# A nanobody against an HxlR-like helix-turn-helix protein

A tyrosine, with its broad aromatic ring and polar tip, projects from one helix of the site considered here, among aliphatic, acidic and amide side chains. It belongs to the target, an HxlR-like helix-turn-helix family protein from Pseudomonadota. Every structure and effect described below was computed, and none rests on a binding measurement.

Target sequence: MSITKQFPGSPIERALGVISGRGKMLLIYVLLEGPKRIAEFEQQIPGLSQKVLIQQLRQLEEHGLINRQRCDDAPRRVEYVLTPLGLSLKPMIASLYEWGQQHAHELGEGEMLLPFGMIVYRPGTAIH

Starting nanobody sequence: QGQLVESGGGLVQPGGSLRLSCADAGSDFFFALLGWYRQAPGKERELVARITLLRRTDYADFVKGRFTISRDNAKSTLYLQMNSLKPEDTAMYYCAKREVGDSGRVETYWGQGTRVTVSA

This is the structural model for those sequences.
Amino acid sequence: MSITKQFPGSPIERALGVISGRGKMLLIYVLLEGPKRIAEFEQQIPGLSQKVLIQQLRQLEEHGLINRQRCDDAPRRVEYVLTPLGLSLKPMIASLYEWGQQHAHELGEGEMLLPFGMIVYRPGTAIH
Amino acid sequence: QGQLVESGGGLVQPGGSLRLSCADAGSDFFFALLGWYRQAPGKERELVARITLLRRTDYADFVKGRFTISRDNAKSTLYLQMNSLKPEDTAMYYCAKREVGDSGRVETYWGQGTRVTVSA
């Protein structure tokens, strides 16, 4: 969803337009471990619906952040990998992680990592 | 790789406990899949436990609830709490870090290992 209608967007808004939404950055984060198949994403993120996962992966692929490739050990199956553009998000993910961890108590969210299947942020947090 | 350093091994009696640590001097600790492996003399290196960057854990069957893997991203340190140790746990223990490197390829880094000996 675009928010740059009557006012030119900043480079920050351009970046947010690509990475915002239902756990896209968390999927990129998981891919920093290496290539993943759908089942491996589901194993790492319990409660994440396959429909939502596939939708988010498609959007990441459309933005050029990930690609699909054949598995080395199962050529008929596909796995997702980071593109060079997707990998370039690594420093940004690091900063977001560190800031979120450093300020967890101030933000009132605790230190628990919730599964994506528990949905978006708490009620009243705008995400879209 | 000279960035992963294990410690905490030693000689312990059966039923005893040890806490292994693995410090990472590198900058990419919290991006990585982390694990402990062990290798007894004359055997292949085998997975003991691993922990994902979202803190999902996976243990080898022989652990049977005796070991706990954890990670402290603020200190860039991986831990293995080993309780109820048995003579068959005697081995060299290695930490490993797996991540996508700057080249886009999956890279695995190993520490030098720390020895655990369990004997009366």

Residues are numbered sequentially along each chain, not by an antibody convention. Each variant was made from the baseline, the best design up to that point, and ranked against it.

## CDR1 and CDR3 at the target's helices

The first variant carried F30M in the binder's CDR1 loop. The starting design could not be placed reliably on the target, so Phe30 had no assignable partners. The change was favored by the calculation and entered the baseline. Met30 lay against target Ala94 and Tyr97, and its backbone formed a hydrogen bond to target Tyr29. A flexible chain may have settled there more easily than a phenyl ring, although without a starting pose the cause remained uncertain.

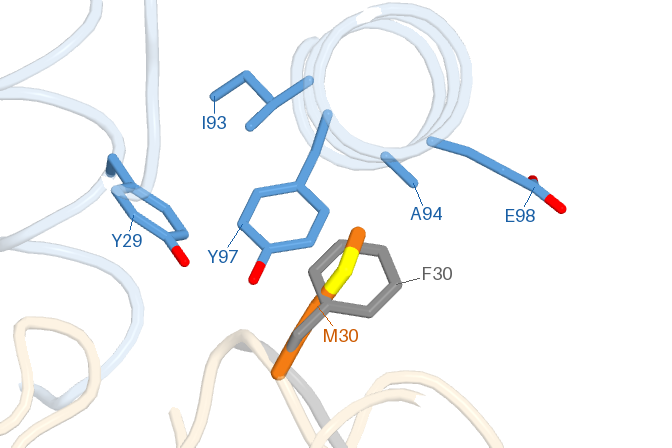
F30M near target Tyr29, Ala94 and Tyr97, with the old side chain in gray, the new one in orange and target residues in blue. Throughout, dashed lines are the polar contacts of just the one model drawn; the text follows the consensus of the predictions, so the two can differ.

In CDR3, V100W replaced a valine that touched target Leu32 and Leu87 and shared a main-chain hydrogen bond with Leu32. This was expected to reduce affinity, and valine was kept. The variant had no dependable binding geometry. A hydrogen bond between backbones requires the chains to approach closely, and the large, rigid indole may have prevented that.

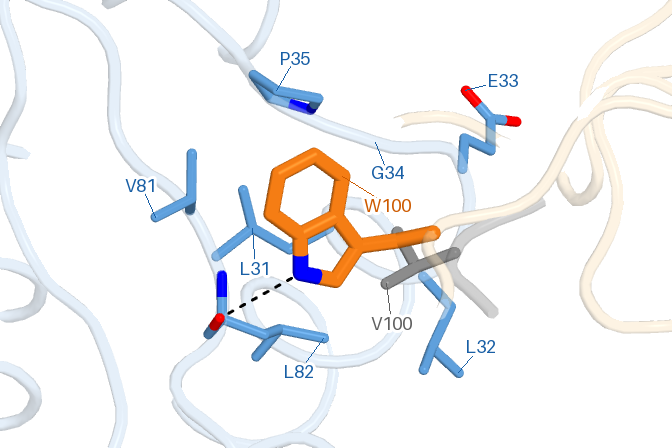
V100W beside target Leu31, Leu32, Gly34 and Pro35.

Binder Phe31 lay among target Tyr29, Leu32, Lys90, Ile93 and Ala94, and F31Q exchanged its ring for an amide. The result was a large predicted loss, which left the baseline as it was. Again the complex could not be modelled with confidence. The ring had spanned a mostly nonpolar surface between two helices, where glutamine would probably give up its hydrogen bonds to water for little return.

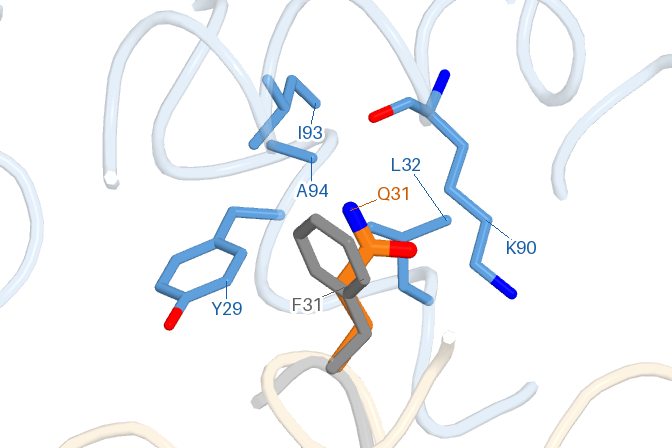
F31Q, with the variant laid onto the earlier design's pose, among target Tyr29, Leu32, Lys90, Ile93 and Ala94.

## Around target Glu33, Gln44 and Glu98

L33K put a positive charge in CDR1, where binder Leu33 rested against target Glu33. It was predicted to be harmless but no improvement, so leucine stayed. Lysine touched the same glutamate without forming a salt bridge. Elsewhere, binder Arg56 gained a hydrogen bond to the backbone of target Gln43, while binder Val106 lost contact with target Pro35. Opposite charges do not necessarily pair just because they are neighbors.

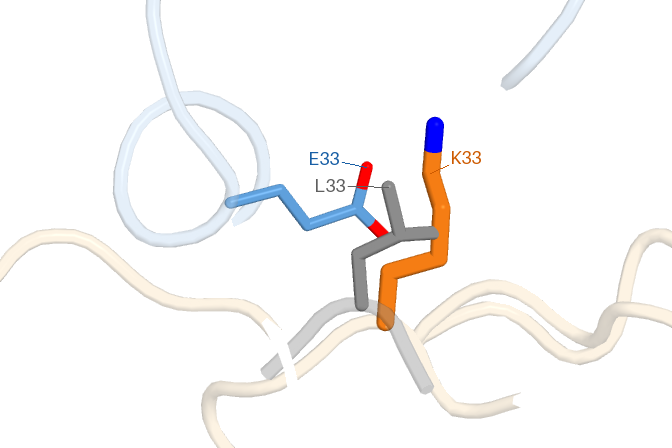
L33K next to target Glu33.

The next variant combined two changes, M30K/R56V. Binder Met30 had contacted target Tyr29, Ala94 and Tyr97, while Arg56 in CDR2 had leaned on target Pro46 and hydrogen-bonded to the backbone of target Gln44. Together the changes were expected to enhance affinity, and both were carried forward. Lys30 preserved the methionine's contacts and added a salt bridge to target Glu98, and Val56 lay against Gln44 without the hydrogen bond. Lysine plausibly suited its position because its hydrocarbon stem could cover nonpolar surface while its amine reached the acid, but this variant alone could not apportion the credit.

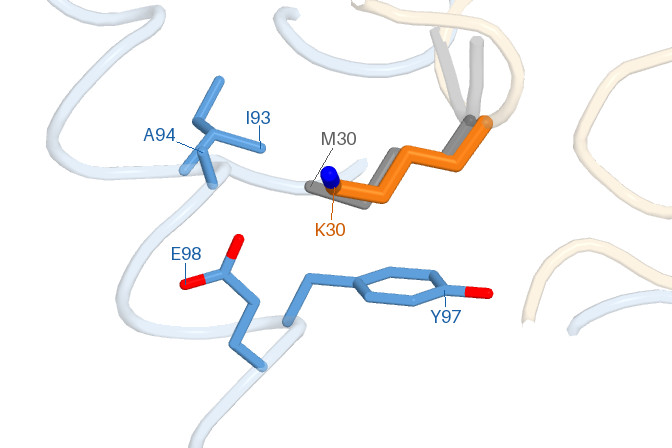
M30K with target Ile93, Ala94, Tyr97 and Glu98.

T52N altered a CDR2 threonine that both nestled against target Gln44 and hydrogen-bonded to it. The calculation strongly disfavored this variant, and Thr52 remained. Asparagine only grazed target Glu33 and Gln44, although the backbone of binder Leu53 gained a hydrogen bond to target Tyr29. Both side chains are small and polar, but asparagine holds its polar atoms farther out and lacks the methyl branch. The fit to Gln44 apparently depended on geometry as well as polarity.

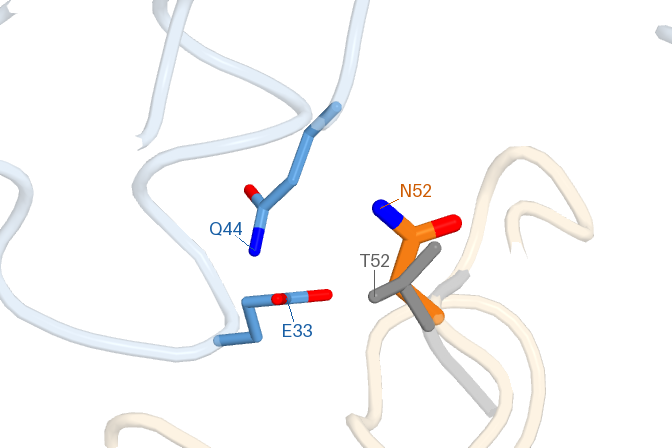
T52N beside target Glu33 and Gln44.

L33Y/D102L involved two loops. Binder Leu33 had contacted target Glu33, and Asp102 in CDR3 had just brushed target Leu87 and Lys90. The pair was predicted to be very harmful, and neither change was kept. Tyr33 still met Glu33, and Leu102 made only glancing contact with Leu87, so the contacts did not explain the result. Crowding by the ring and removal of a negative charge near Lys90 were both possible causes, but neither change was examined alone.

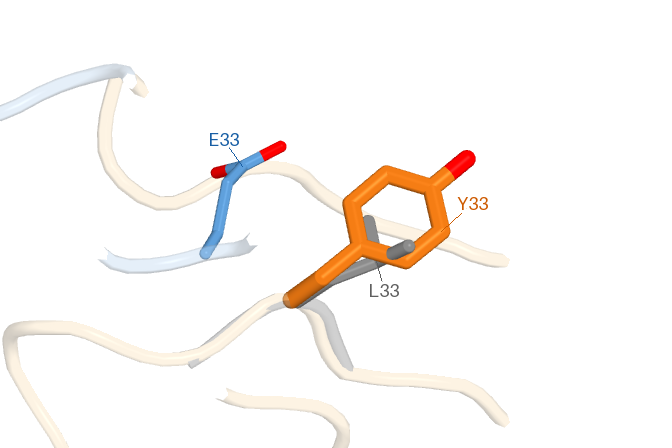
L33Y next to target Glu33.

## CDR2 beside target Val30

Binder Leu53 sat against target Tyr29, Val30 and Glu33, with a hydrogen bond from its backbone to Glu33. L53I moved the branch point of this side chain without altering its size. Predicted affinity was essentially unchanged, and the baseline stood. Isoleucine reproduced the leucine's contacts, suggesting that the surface accepted either shape.

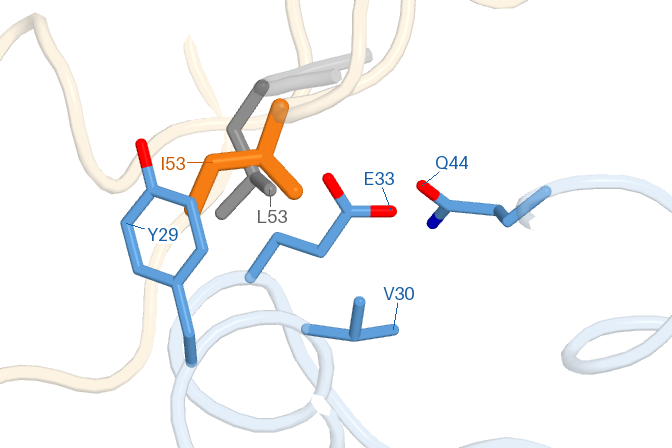
L53I among target Tyr29, Val30, Glu33 and Gln44.

L53V set a smaller side chain against the same target residues. This was a predicted gain, and Val53 joined the baseline. Its partners and backbone hydrogen bond were those of leucine, so the contacts offered no explanation. Branching near the backbone was unlikely to be sufficient, since isoleucine shares that feature. The smaller volume may have let the loop seat more comfortably.

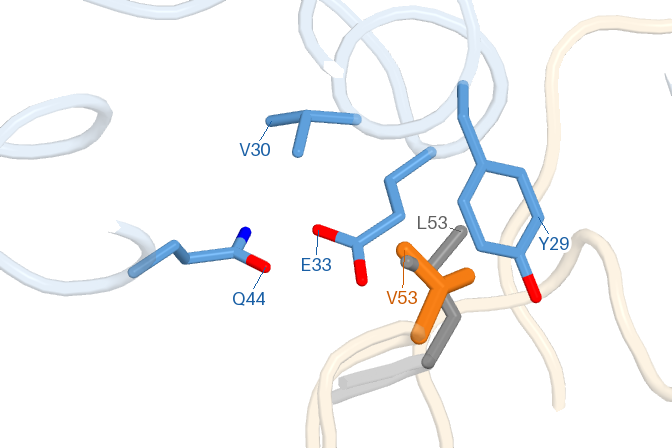
L53V among target Tyr29, Val30, Glu33 and Gln44.

## The surfaces flanking target Tyr29

K30Y replaced the binder lysine that lay along target Ala94 and Tyr97, paired with Glu98 and bonded through its backbone to Tyr29. The calculation was indifferent to the change, and lysine was retained. Tyr30 kept the backbone bond and the nonpolar contacts, and it both touched and hydrogen-bonded to Glu98. Nearby, binder Asp28 lost its salt bridge to target Lys90. The position evidently had room for a ring, so bulk alone could not explain the poorer showing of the original phenylalanine. Lysine and tyrosine both offer a nonpolar body with a polar tip, which may be why they ranked alike.

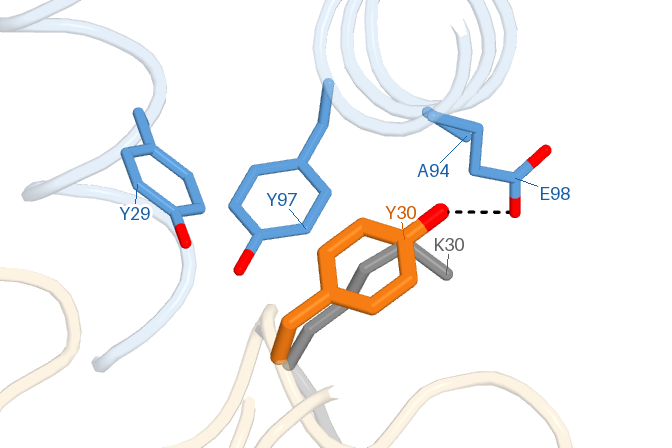
K30Y with target Tyr29, Ala94, Tyr97 and Glu98.

F31M substituted a flexible thioether for the binder ring lodged among target Tyr29, Leu32, Lys90, Ile93 and Ala94. It was predicted to be harmless, though with no advantage to displace Phe31. Methionine reached all the same residues. Set beside the result for glutamine, which is similar in length, this suggested that the position needed nonpolar bulk but not necessarily an aromatic ring.

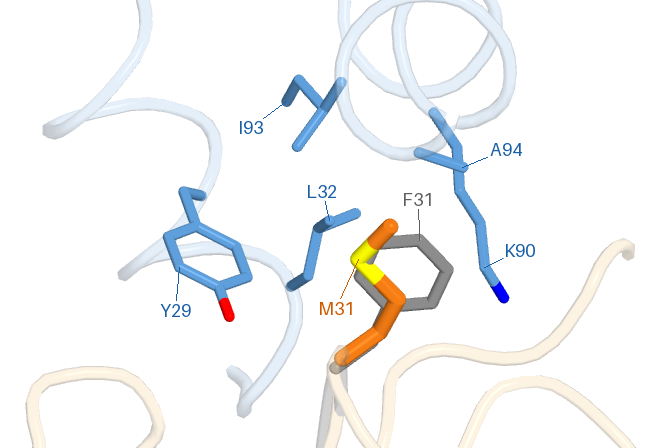
F31M among target Tyr29, Leu32, Lys90, Ile93 and Ala94.

F31S/L54I changed that same phenylalanine together with Leu54 in CDR2, which had contacted target Leu26, Tyr29, Val30 and Ile45. The variant was expected to reduce affinity sharply and was set aside. Ser31 retained only target Leu32. Ile54 held on to Tyr29 and Ile45 and picked up target Gln44, but no longer reached Leu26 or Val30. A new salt bridge between binder Glu99 and target Lys90 did not make up the difference. Poorer nonpolar coverage was the likely cause, in keeping with F31Q, although either change or both could have been responsible.

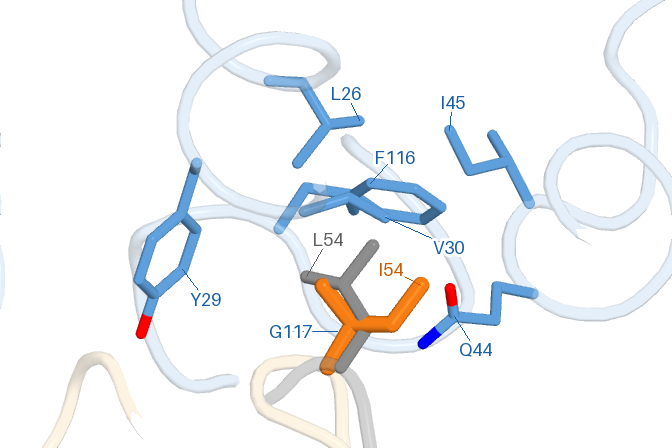
L54I with target Leu26, Tyr29, Val30, Gln44 and Ile45.

## CDR3 and CDR2 at the edges of the site

G101F added a ring to CDR3 at a glycine that scarcely reached target Leu87. It was disfavored by the calculation, so glycine stayed. Phe101 made similarly faint contact with Leu87, leaving the outcome unexplained by contacts. The loop may have needed the backbone freedom of glycine, or the ring may have been left exposed to solvent.

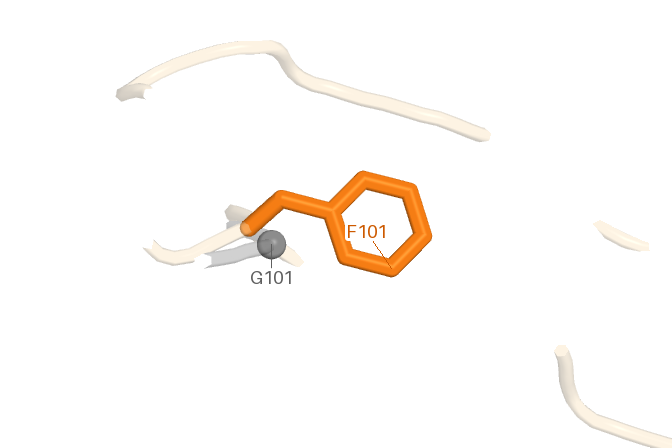
G101F, with no target residue close enough to be drawn.

V56R restored the binder's original arginine where valine now touched target Gln43 and Gln44. It brought neither a predicted gain nor a predicted loss, and Val56 remained. Arginine lay against target Gln44 and Pro46. The position thus seemed tolerant, which pointed to M30K as the main source of the earlier gain from M30K/R56V. That inference was indirect, because binder position 53 had changed in the meantime.

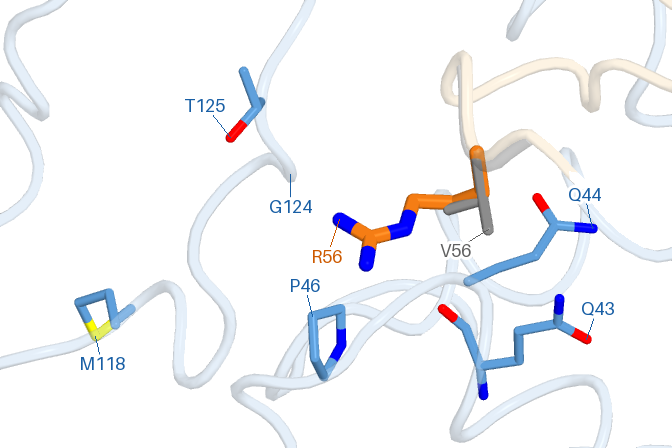
V56R near target Gln43, Gln44 and Pro46.

V100M lengthened the CDR3 residue that contacted target Leu32 and Leu87 and paired with the backbone of Leu32. The change was expected to leave affinity about the same and was not adopted. Methionine preserved both the hydrogen bond and the side-chain contact with Leu32, while trading Leu87 for target Gly34. Unlike tryptophan, its slender chain could presumably bend aside and leave the backbones together.

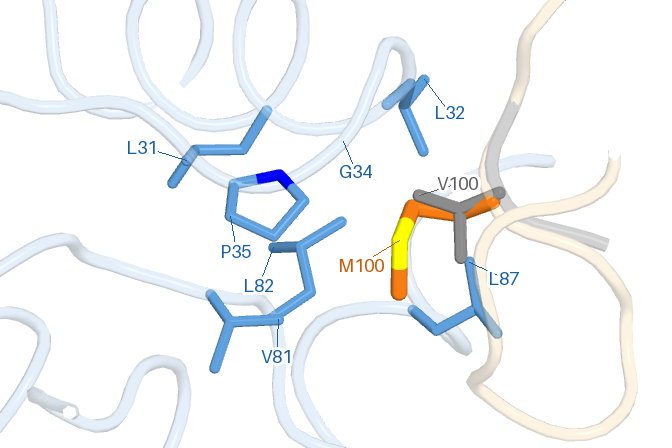
V100M beside target Leu32, Gly34, Pro35 and Leu87.

## The interface as a whole

The best design of the series differed from the start by F30K/L53V/R56V. The calculation favored it over the starting nanobody by a wide margin, and its interface was predicted with moderate confidence.

Final nanobody sequence: QGQLVESGGGLVQPGGSLRLSCADAGSDFKFALLGWYRQAPGKERELVARITVLRVTDYADFVKGRFTISRDNAKSTLYLQMNSLKPEDTAMYYCAKREVGDSGRVETYWGQGTRVTVSA

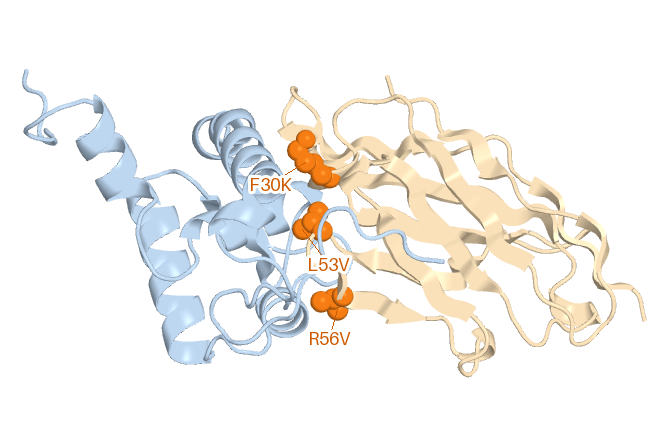
The whole final complex, with the target in pale blue, the binder in pale orange and the side chains of F30K/L53V/R56V as orange spheres.

The predictions favored a binder that surrounded target Tyr29 with CDR1 and CDR2. In CDR1, they called for a sizeable nonpolar side chain at position 31, either phenylalanine or methionine, and for a residue at position 30 able to cover target Ala94 and Tyr97 while offering a polar tip to Glu98, as lysine and tyrosine did. In CDR2, they favored threonine at position 52 against target Gln44 and a compact valine at 53. Binder Leu54 covered the adjoining nonpolar patch, though its contribution was never isolated. In CDR3, valine or methionine at position 100 preserved the backbone pairing with target Leu32, and glycine was preferred to phenylalanine at 101.

Further modelled contacts, from positions that were never varied, joined binder Asp28 to target Lys90, framework Asn73 to target Tyr97 and binder Val106 to target Pro35. Binder position 33 accepted leucine or lysine, and position 56 valine or arginine. The predictions argued against a polar side chain at binder position 31, asparagine at 52, large rings at 100 or 101, and the combinations L33Y/D102L and F31S/L54I.